# Binder edits against an integron gene cassette protein

The target was an integron gene cassette protein from Vibrionaceae.

Target sequence: MNFDVERFKRSCVYQVAIDIETNTVEIGFSWYPDKTESLILIGLLSMSYQPDFTDEPPWMCLDFSVEFIHSMDELEQSEVLWEKGANALKDLSFPIYRFHAGSADFVFSAVCQEIEVSCIS

Starting minibinder sequence: SRAVPLTENVVFVPNNPDARAELLEETEDEDVYRLYVPPGSGSALALNPRRRAGRFAVDLQLLEERDGIPIWRLRIRRL

Predicted complex (target, then binder):
Amino acid sequence: MNFDVERFKRSCVYQVAIDIETNTVEIGFSWYPDKTESLILIGLLSMSYQPDFTDEPPWMCLDFSVEFIHSMDELEQSEVLWEKGANALKDLSFPIYRFHAGSADFVFSAVCQEIEVSCIS
Amino acid sequence: SRAVPLTENVVFVPNNPDARAELLEETEDEDVYRLYVPPGSGSALALNPRRRAGRFAVDLQLLEERDGIPIWRLRIRRL
């Protein structure tokens, strides 16, 4: 999956929709004046989400990154809790993705197996 | 009611009647749940950041899949 990471650093996040039944998160991004796109994180393994309580969305996205994880050794303990989750991790096919979007007050991060873009750009 | 309030800001909203949330730990700083999310549960978490003053974060980690049922750890941290 390749997309232009730099343009997301000029966006705002207006929605984070979490569906734990399908292991997905949809993140809605907007750009001035009226453009919107969604990123769909698929095969979610973990996430951490701190919304910005000081203002209504949309929230400025100053940091944005998508990193490739090439093996279990590259995962931090906080990203994947390995207790008895052997089945969830047993069939992982690397690389997988470490996703981050946020600012000082809004933070979203996740580890997932696939990222899909839903836009008409 | 099919909505299961976990905190004032986080509600578990399963469609499947067999879906459940089990409270594992409650401290001053956080609540920790285990969520059982059988197939057909639908969208299962609703977040309401404006219901009360106060900041929170939500961590979600897949623990295991038992007989086709994903089991998640949900941590709701007070900031």
């Amino acid at each position: 999956m390749n997309f232009d990471v730099e343009r997301f650093k000029r966006s705002c996040v207006y929605q984070v929709a979490i569906d734990i039944e399908t292991n997905t998160v949809e993140i809605g991004f907007s750009w001035y004046p009226d453009k919107t796109e969604s990123l769909i994180l698929i095969g979610l393994l973990s996430m951490s989400y701190q919304p910005d309580f000081t203002d209504e969305p949309p929230w400025m996205c100053l940091d944005f990154s998508v990193e490739f994880i090439h093996s279990m050794d590259e995962l931090e303990q906080s990203e994947v809790l390995w207790e008895k989750g052997a089945n969830a991790l047993k069939d992982l096919s690397f690389p997988i993705y470490r996703f981050h979007a946020g600012s000082a007050d809004f933070v979203f991060s996740a580890v997932c197996q696939e990222i899909e873009v839903s836009c008409i750009s | 009611s099919r909505a299961v309030p976990l905190t004032e800001n986080v509600v578990f909203v399963p469609n499947n009647p067999d879906a459940r949330a089990e409270l594992l730990e409650e401290t001053e700083d956080e609540d920790v749940y285990r969520l059982y999310v059988p197939p057909g549960s639908g969208s299962a978490l609703a977040l309401n950041p404006r219901r009360r003053a106060g900041r929170f974060a939500v961590d979600l980690q897949l623990l295991e899949e038992r007989d086709g049922i994903p089991i998640w750890r949900l941590r709701i941290r007070r900031l």

All structures and binding outcomes described here were computed, not measured.

## Glycine 42 to isoleucine and arginine 77 to lysine

In a binder loop, the Gly42 backbone hydrogen-bonded to target Glu21, while strand residue Arg77 grazed target Ser48. Editing both brought a large predicted loss. No reliable pose emerged, possibly because the loop could not accommodate a side chain at position 42.

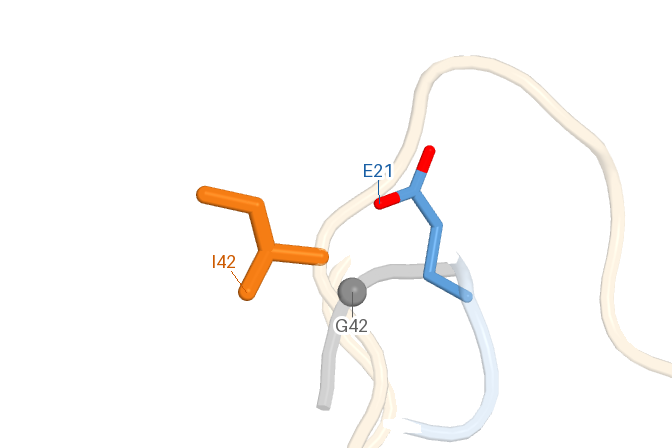
Glycine 42 to isoleucine near Glu21, with the old residue gray, the new one orange and the target blue. Here and below, any dashes link polar atoms that lie close in one sampled model; some don't hold up in repeat predictions, and the text doesn't count them.

## Glycine 42 to leucine

This step changed only binder Gly42, the partner of target Glu21. The modelled interaction became far weaker, and the binder's placement was uncertain. Both bulky replacements were consistent with a need for glycine's small size or backbone freedom.

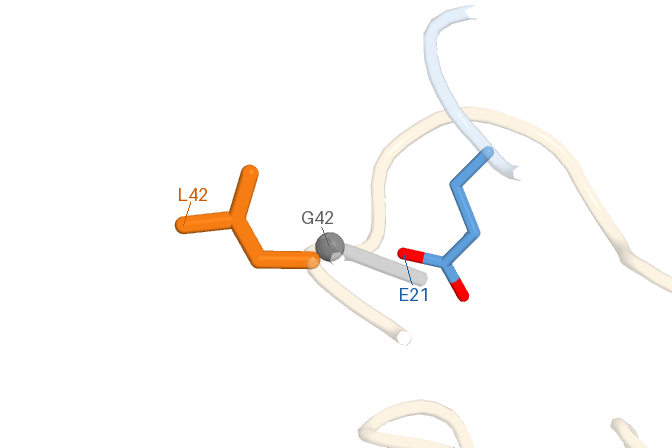
Glycine 42 to leucine beside target Glu21.

## Leucine 45 to tyrosine

Binder Leu45 rested against target Ile20 from a strand. With tyrosine there, predicted affinity fell sharply. No dependable pose remained; the larger, hydroxyl-bearing ring probably fitted this aliphatic contact poorly.

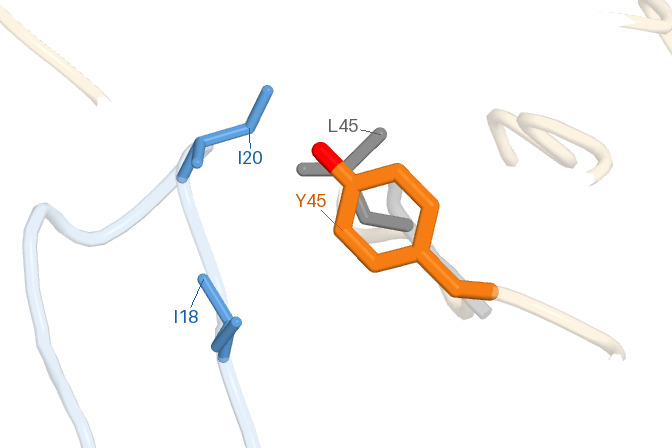
Leucine 45 to tyrosine, overlaid on the earlier pose, with target Ile18 and Ile20.

## Phenylalanine 56 to valine and glutamate 64 to tyrosine

On the binder strand that paired with the target, Phe56 met target Phe53 and Glu64 brushed target Lys84. The combined edit was computed to be unfavorable. Its contacts were unresolved, although losing the aromatic surface at position 56 may have contributed.

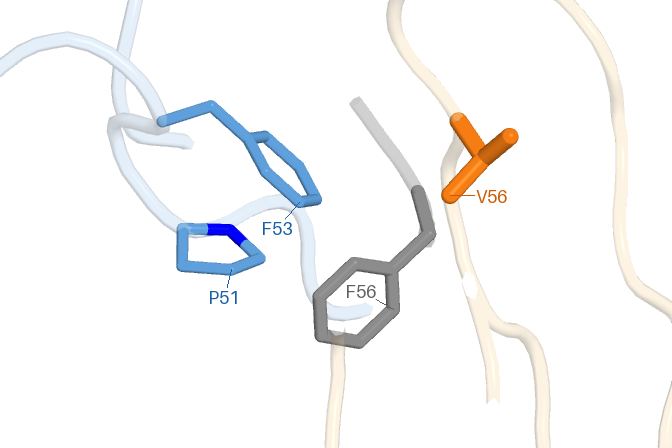
Phenylalanine 56 to valine near target Pro51 and Phe53.

## Phenylalanine 12 to isoleucine and valine 37 to asparagine

The binder's strand residue Phe12 and loop residue Val37 both lay against target Ile20, with Val37 also reaching target Glu21. The variant ranked far worse. It could not be placed reliably, perhaps because a smaller residue and a polar one together eroded the hydrophobic cover over Ile20.

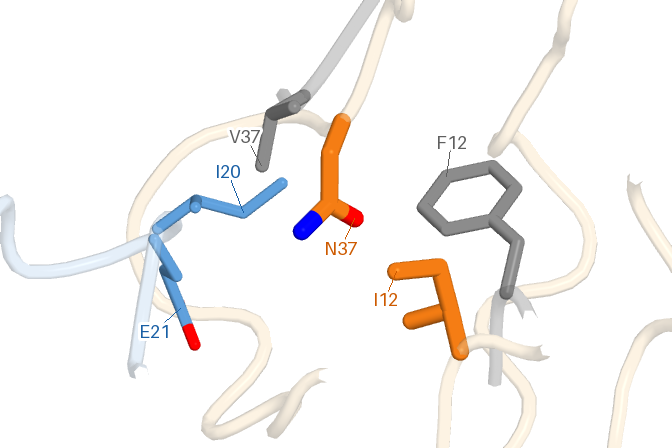
Valine 37 to asparagine and phenylalanine 12 to isoleucine, overlaid on the earlier pose, with target Ile20 and Glu21.

## Leucine 47 to isoleucine

Binder Leu47, a strand residue touching target Tyr49, was exchanged for its isomer. The predicted gain was large, and this variant replaced the starting design as the running best.

Ile47 still touched Tyr49. Elsewhere, binder Ser43 gained a main-chain hydrogen bond with target Ile20, while binder Pro49 and Phe56 left target Phe53. Isoleucine's beta branching suits strands and may have adjusted how the binder sat, although the contacts alone did not explain so large an effect.

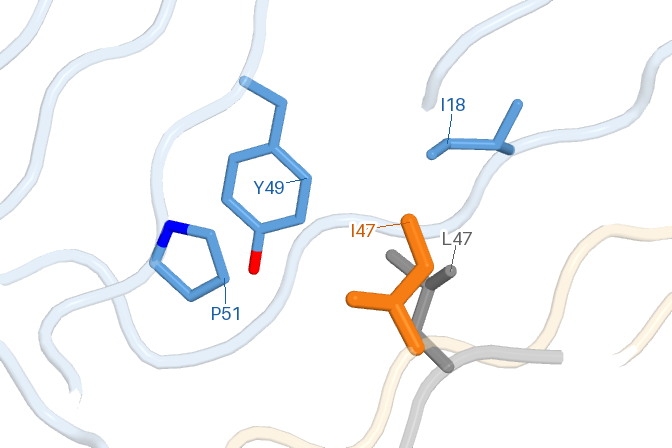
Leucine 47 to isoleucine among target Ile18, Tyr49 and Pro51.

## Proline 39 to glutamate and leucine 60 to proline

Binder loop residue Pro39 skimmed target Glu21. Leu60, on the pairing strand, contacted target Ile20 and Met47 and shared a backbone hydrogen bond with the latter. Predicted affinity dropped steeply after the edits, and the pose became uncertain. Proline lacks an amide hydrogen, so Pro60 plausibly disrupted strand pairing.

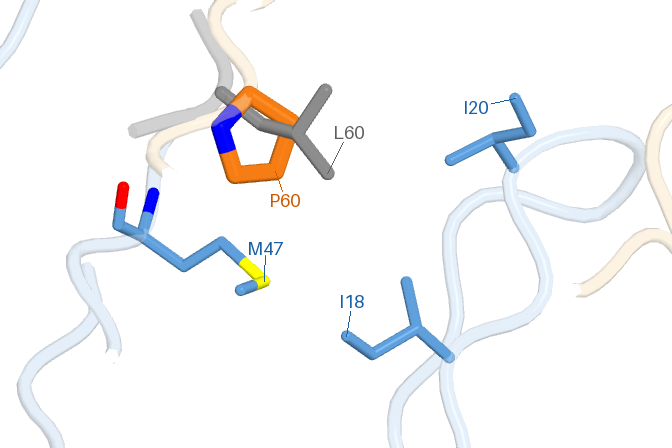
Leucine 60 to proline, overlaid on the earlier pose, with target Ile18, Ile20 and Met47.

## Phenylalanine 56 to tyrosine

In the running best, binder Phe56 leaned on target Pro51. Adding a hydroxyl weakened the modelled interaction. Tyr56 kept that contact and binder Arg50 gained one with target Glu56, so the contacts offered no clear explanation.

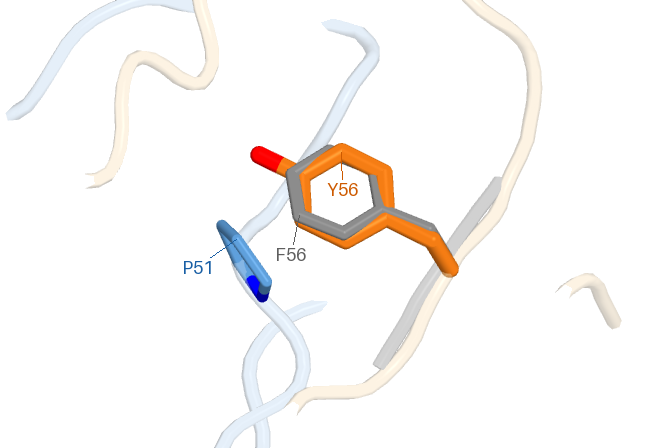
Phenylalanine 56 to tyrosine beside target Pro51.

## Phenylalanine 12 to histidine and leucine 62 to phenylalanine

Binder Phe12 touched target Ile20, while binder Leu62 paired its backbone with target Leu45 and nestled against that residue and target Ala88. The edits were computed to be strongly unfavorable, leaving no trustworthy pose. Added polarity beside Ile20 or crowding by a rigid ring at position 62 could have been responsible.

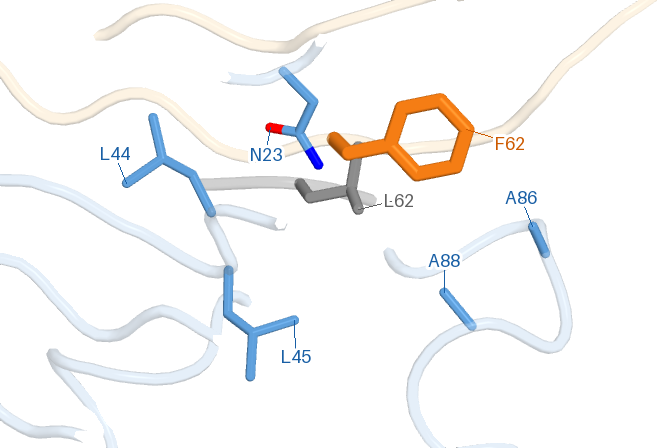
Leucine 62 to phenylalanine among target Asn23, Leu44, Leu45, Ala86 and Ala88.

## Serine 43 to alanine

Binder loop residue Ser43 used its backbone to hydrogen-bond with target Ile20 and Glu21. Removing its hydroxyl caused a large predicted loss. The binder adopted a different pose, with Ala43 against target Phe53, suggesting that serine had helped hold the loop in shape for those bonds.

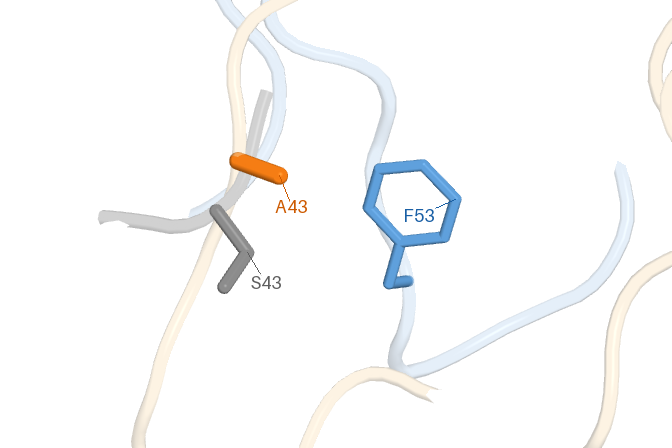
Serine 43 to alanine near target Phe53, with the old binder overlaid on the new pose.

## Alanine 57 to asparagine and leucine 60 to arginine

Along the binder's pairing strand, Ala57 met target Gln50, and Leu60 met target Ile20 and Met47. This variant ranked far below the running best. Its placement was unresolved, but a charge among nonpolar side chains at position 60 was a likely liability.

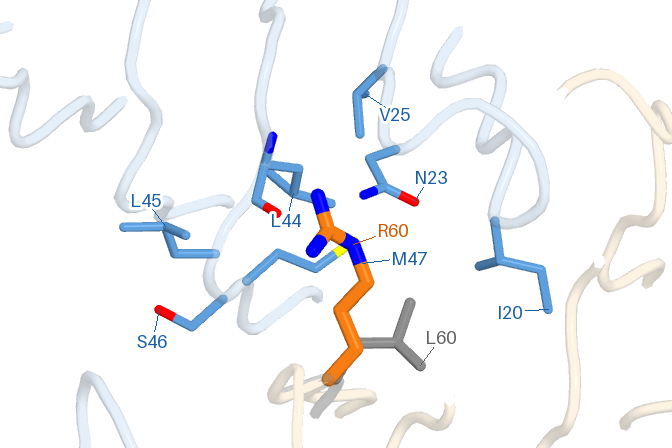
Leucine 60 to arginine, overlaid on the earlier pose, with target residues including Ile20, Leu45 and Met47.

## Serine 43 to valine and tryptophan 72 to arginine

Binder Ser43 bonded to target Ile20 and Glu21. Strand residue Trp72 of the binder hydrogen-bonded to the Ile20 backbone and covered target Ile20, Asn23 and Leu44. Replacing both made the modelled interaction much weaker, with no credible pose. Either a distorted loop or the loss of the broad indole ring could have accounted for this.

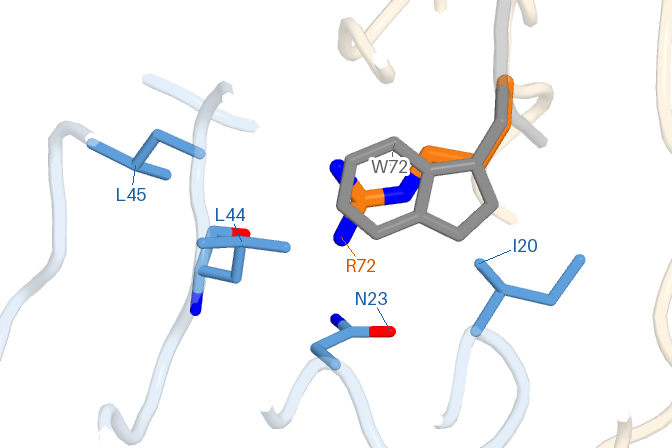
Tryptophan 72 to arginine, overlaid on the earlier pose, with target Ile20, Asn23, Leu44 and Leu45.

## Glycine 40 to lysine

Binder loop residue Gly40 made a backbone hydrogen bond to target Glu21. With lysine, predicted affinity was essentially unchanged, and the edit was not kept. Lys40 only grazed Glu21, and target Ile20 lost its bond to binder Ser43 and its packing with binder Trp72. A new hydrogen bond from binder Ser41 to Glu21 may have compensated.

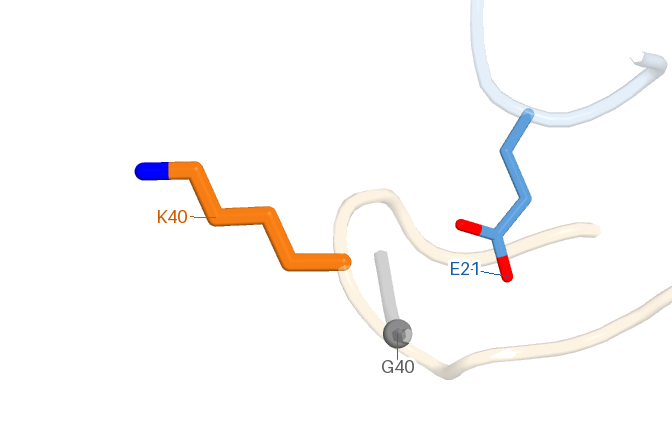
Glycine 40 to lysine beside target Glu21.

## Leucine 60 to valine

This step shortened binder Leu60, the neighbor of target Ile20 and Met47. A large predicted loss followed, without a dependable pose. Since valine is hydrophobic and suits strands, the result suggested that leucine's reach and shape mattered, consistent with the proline and arginine variants.

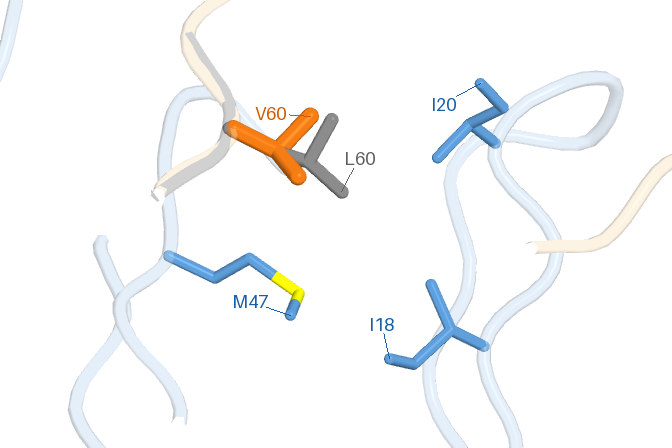
Leucine 60 to valine among target Ile18, Ile20 and Met47.

## Valine 37 to tryptophan

Binder Val37 sat against target Ile20 and Glu21. Enlarging it was computed to be unfavorable. Trp37 retained only the Ile20 contact, binder Phe12 left Ile20, and binder Gly40 and Ser43 lost backbone bonds to Glu21 and Ile20, respectively. The bulky ring probably displaced its neighbors.

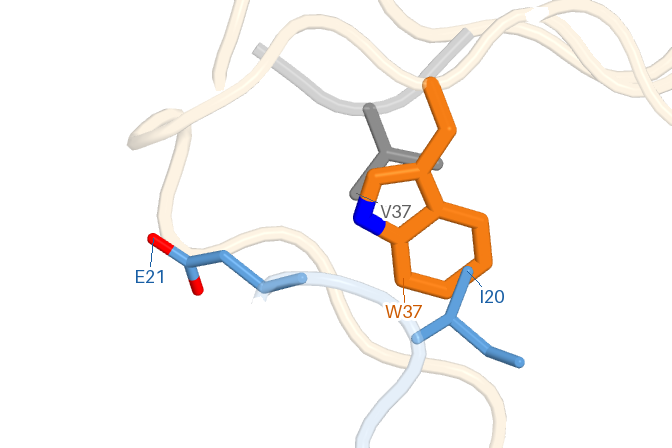
Valine 37 to tryptophan near target Ile20 and Glu21.

## Asparagine 15 to serine and glutamine 61 to asparagine

Binder loop residue Asn15 had no persistent target contact. Gln61, on the pairing strand, hydrogen-bonded to the backbone of target Ser78 and touched target Leu81. Predicted affinity rose, and both edits entered the running best.

Ser15 bonded to target Glu21 through both backbone and side chain, while the shorter Asn61 preserved glutamine's contacts. The added bonding was a plausible source of the gain, but neither edit was tested alone.

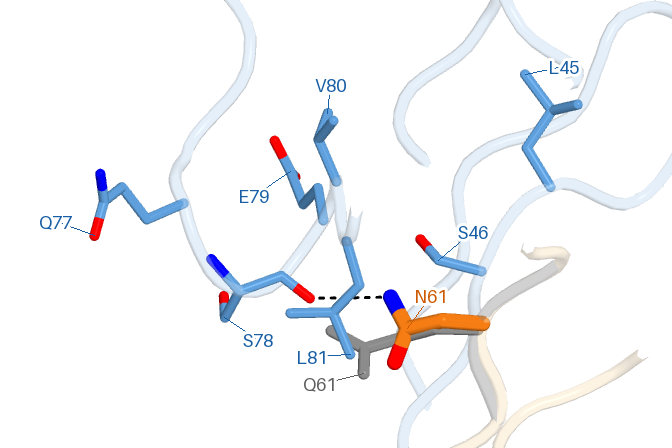
Glutamine 61 to asparagine among target residues including Ser46, Ser78 and Leu81.

## Arginine 55 to phenylalanine and aspartate 59 to tryptophan

The binder's loop residue Arg55 lay against target Phe53, and its strand residue Asp59 hydrogen-bonded to target Ser48. The doubly aromatic variant ranked worse. Phe55 kept the Phe53 contact, whereas Trp59 merely rested on Ser48, possibly a poor exchange for a hydrogen bond to that hydroxyl.

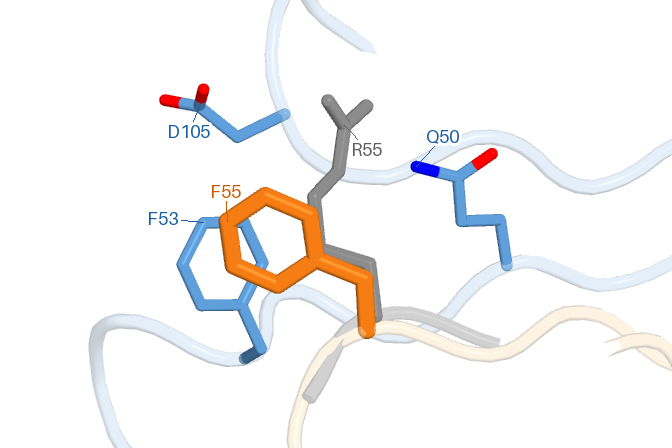
Arginine 55 to phenylalanine near target Gln50, Phe53 and Asp105.

## Proline 38 to asparagine and arginine 73 to isoleucine

In the binder, loop residue Pro38 lightly touched target Glu21, and strand residue Arg73 lay along target Leu81. The edits weakened the modelled interaction. Both contacts survived, but binder Asn61 lost its bond to target Ser78. That loss, or a looser loop without proline, may have been the cause.

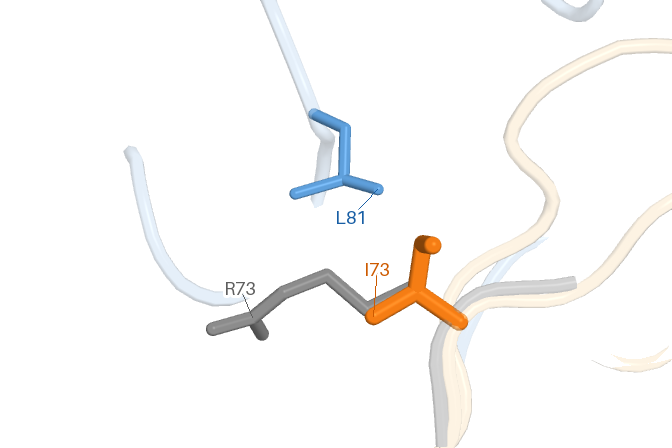
Arginine 73 to isoleucine beside target Leu81.

## Proline 14 to glycine and glycine 54 to isoleucine

Binder loop residues Pro14 and Gly54 made glancing contact with target Glu21 and Phe53, respectively. Changing them gave a predicted loss. Ile54 remained peripheral, Gly14 had no lasting contact, and binder Ser15 lost its side-chain bond to Glu21. Proline may have helped orient the adjacent serine.

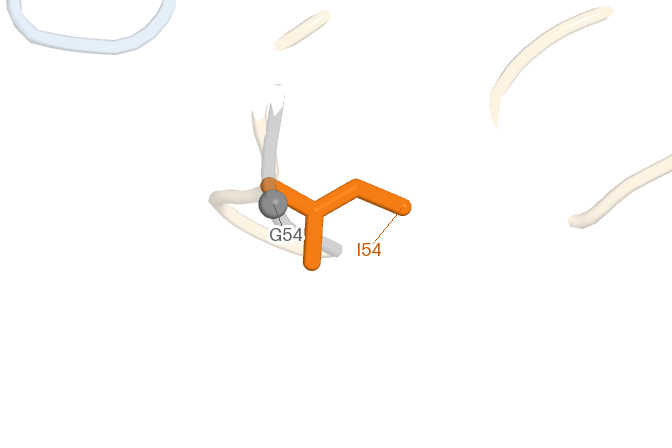
Glycine 54 to isoleucine, with no target residue close enough to be drawn.

## The resulting design and the target's preferences

The overall best design combined leucine 47 to isoleucine, asparagine 15 to serine and glutamine 61 to asparagine. It ranked far better than the start, and its interface was predicted with confidence.

Final sequence: SRAVPLTENVVFVPSNPDARAELLEETEDEDVYRLYVPPGSGSALAINPRRRAGRFAVDLNLLEERDGIPIWRLRIRRL

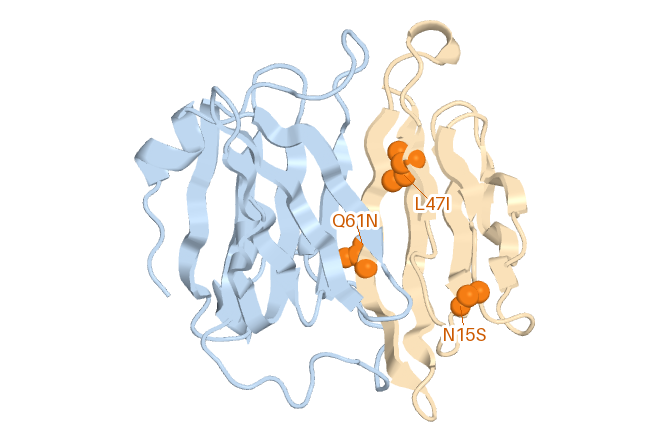
The final complex, with the target pale blue, the binder pale orange and side chains differing from the start as orange spheres.

The predictions favored a binder strand whose Val58, Leu60 and Leu62 paired with the backbones of target Tyr49, Met47 and Leu45. Around it, they favored closely fitted hydrophobic binder residues: leucine at 60, isoleucine at 47 against target Tyr49, phenylalanine at 56 against target Pro51, and Val37 and Leu45 over target Ile20. Binder Trp72 also covered Ile20, although it was edited only in combination, as were Phe12 and Leu62.

At target Glu21, the preferred binder offered loop backbone hydrogen bonds and retained Gly42 and Ser43. Paired edits gave more tentative support to small polar binder residues: Ser15 facing target Glu21, Asp59 facing target Ser48, and Asn61 facing target Ser78. The predictions argued against bulk at binder positions 37 and 42, tyrosine at 45 or 56, removal of the hydroxyl at 43, and a shorter side chain at 60, where proline and charge also appeared unsuitable.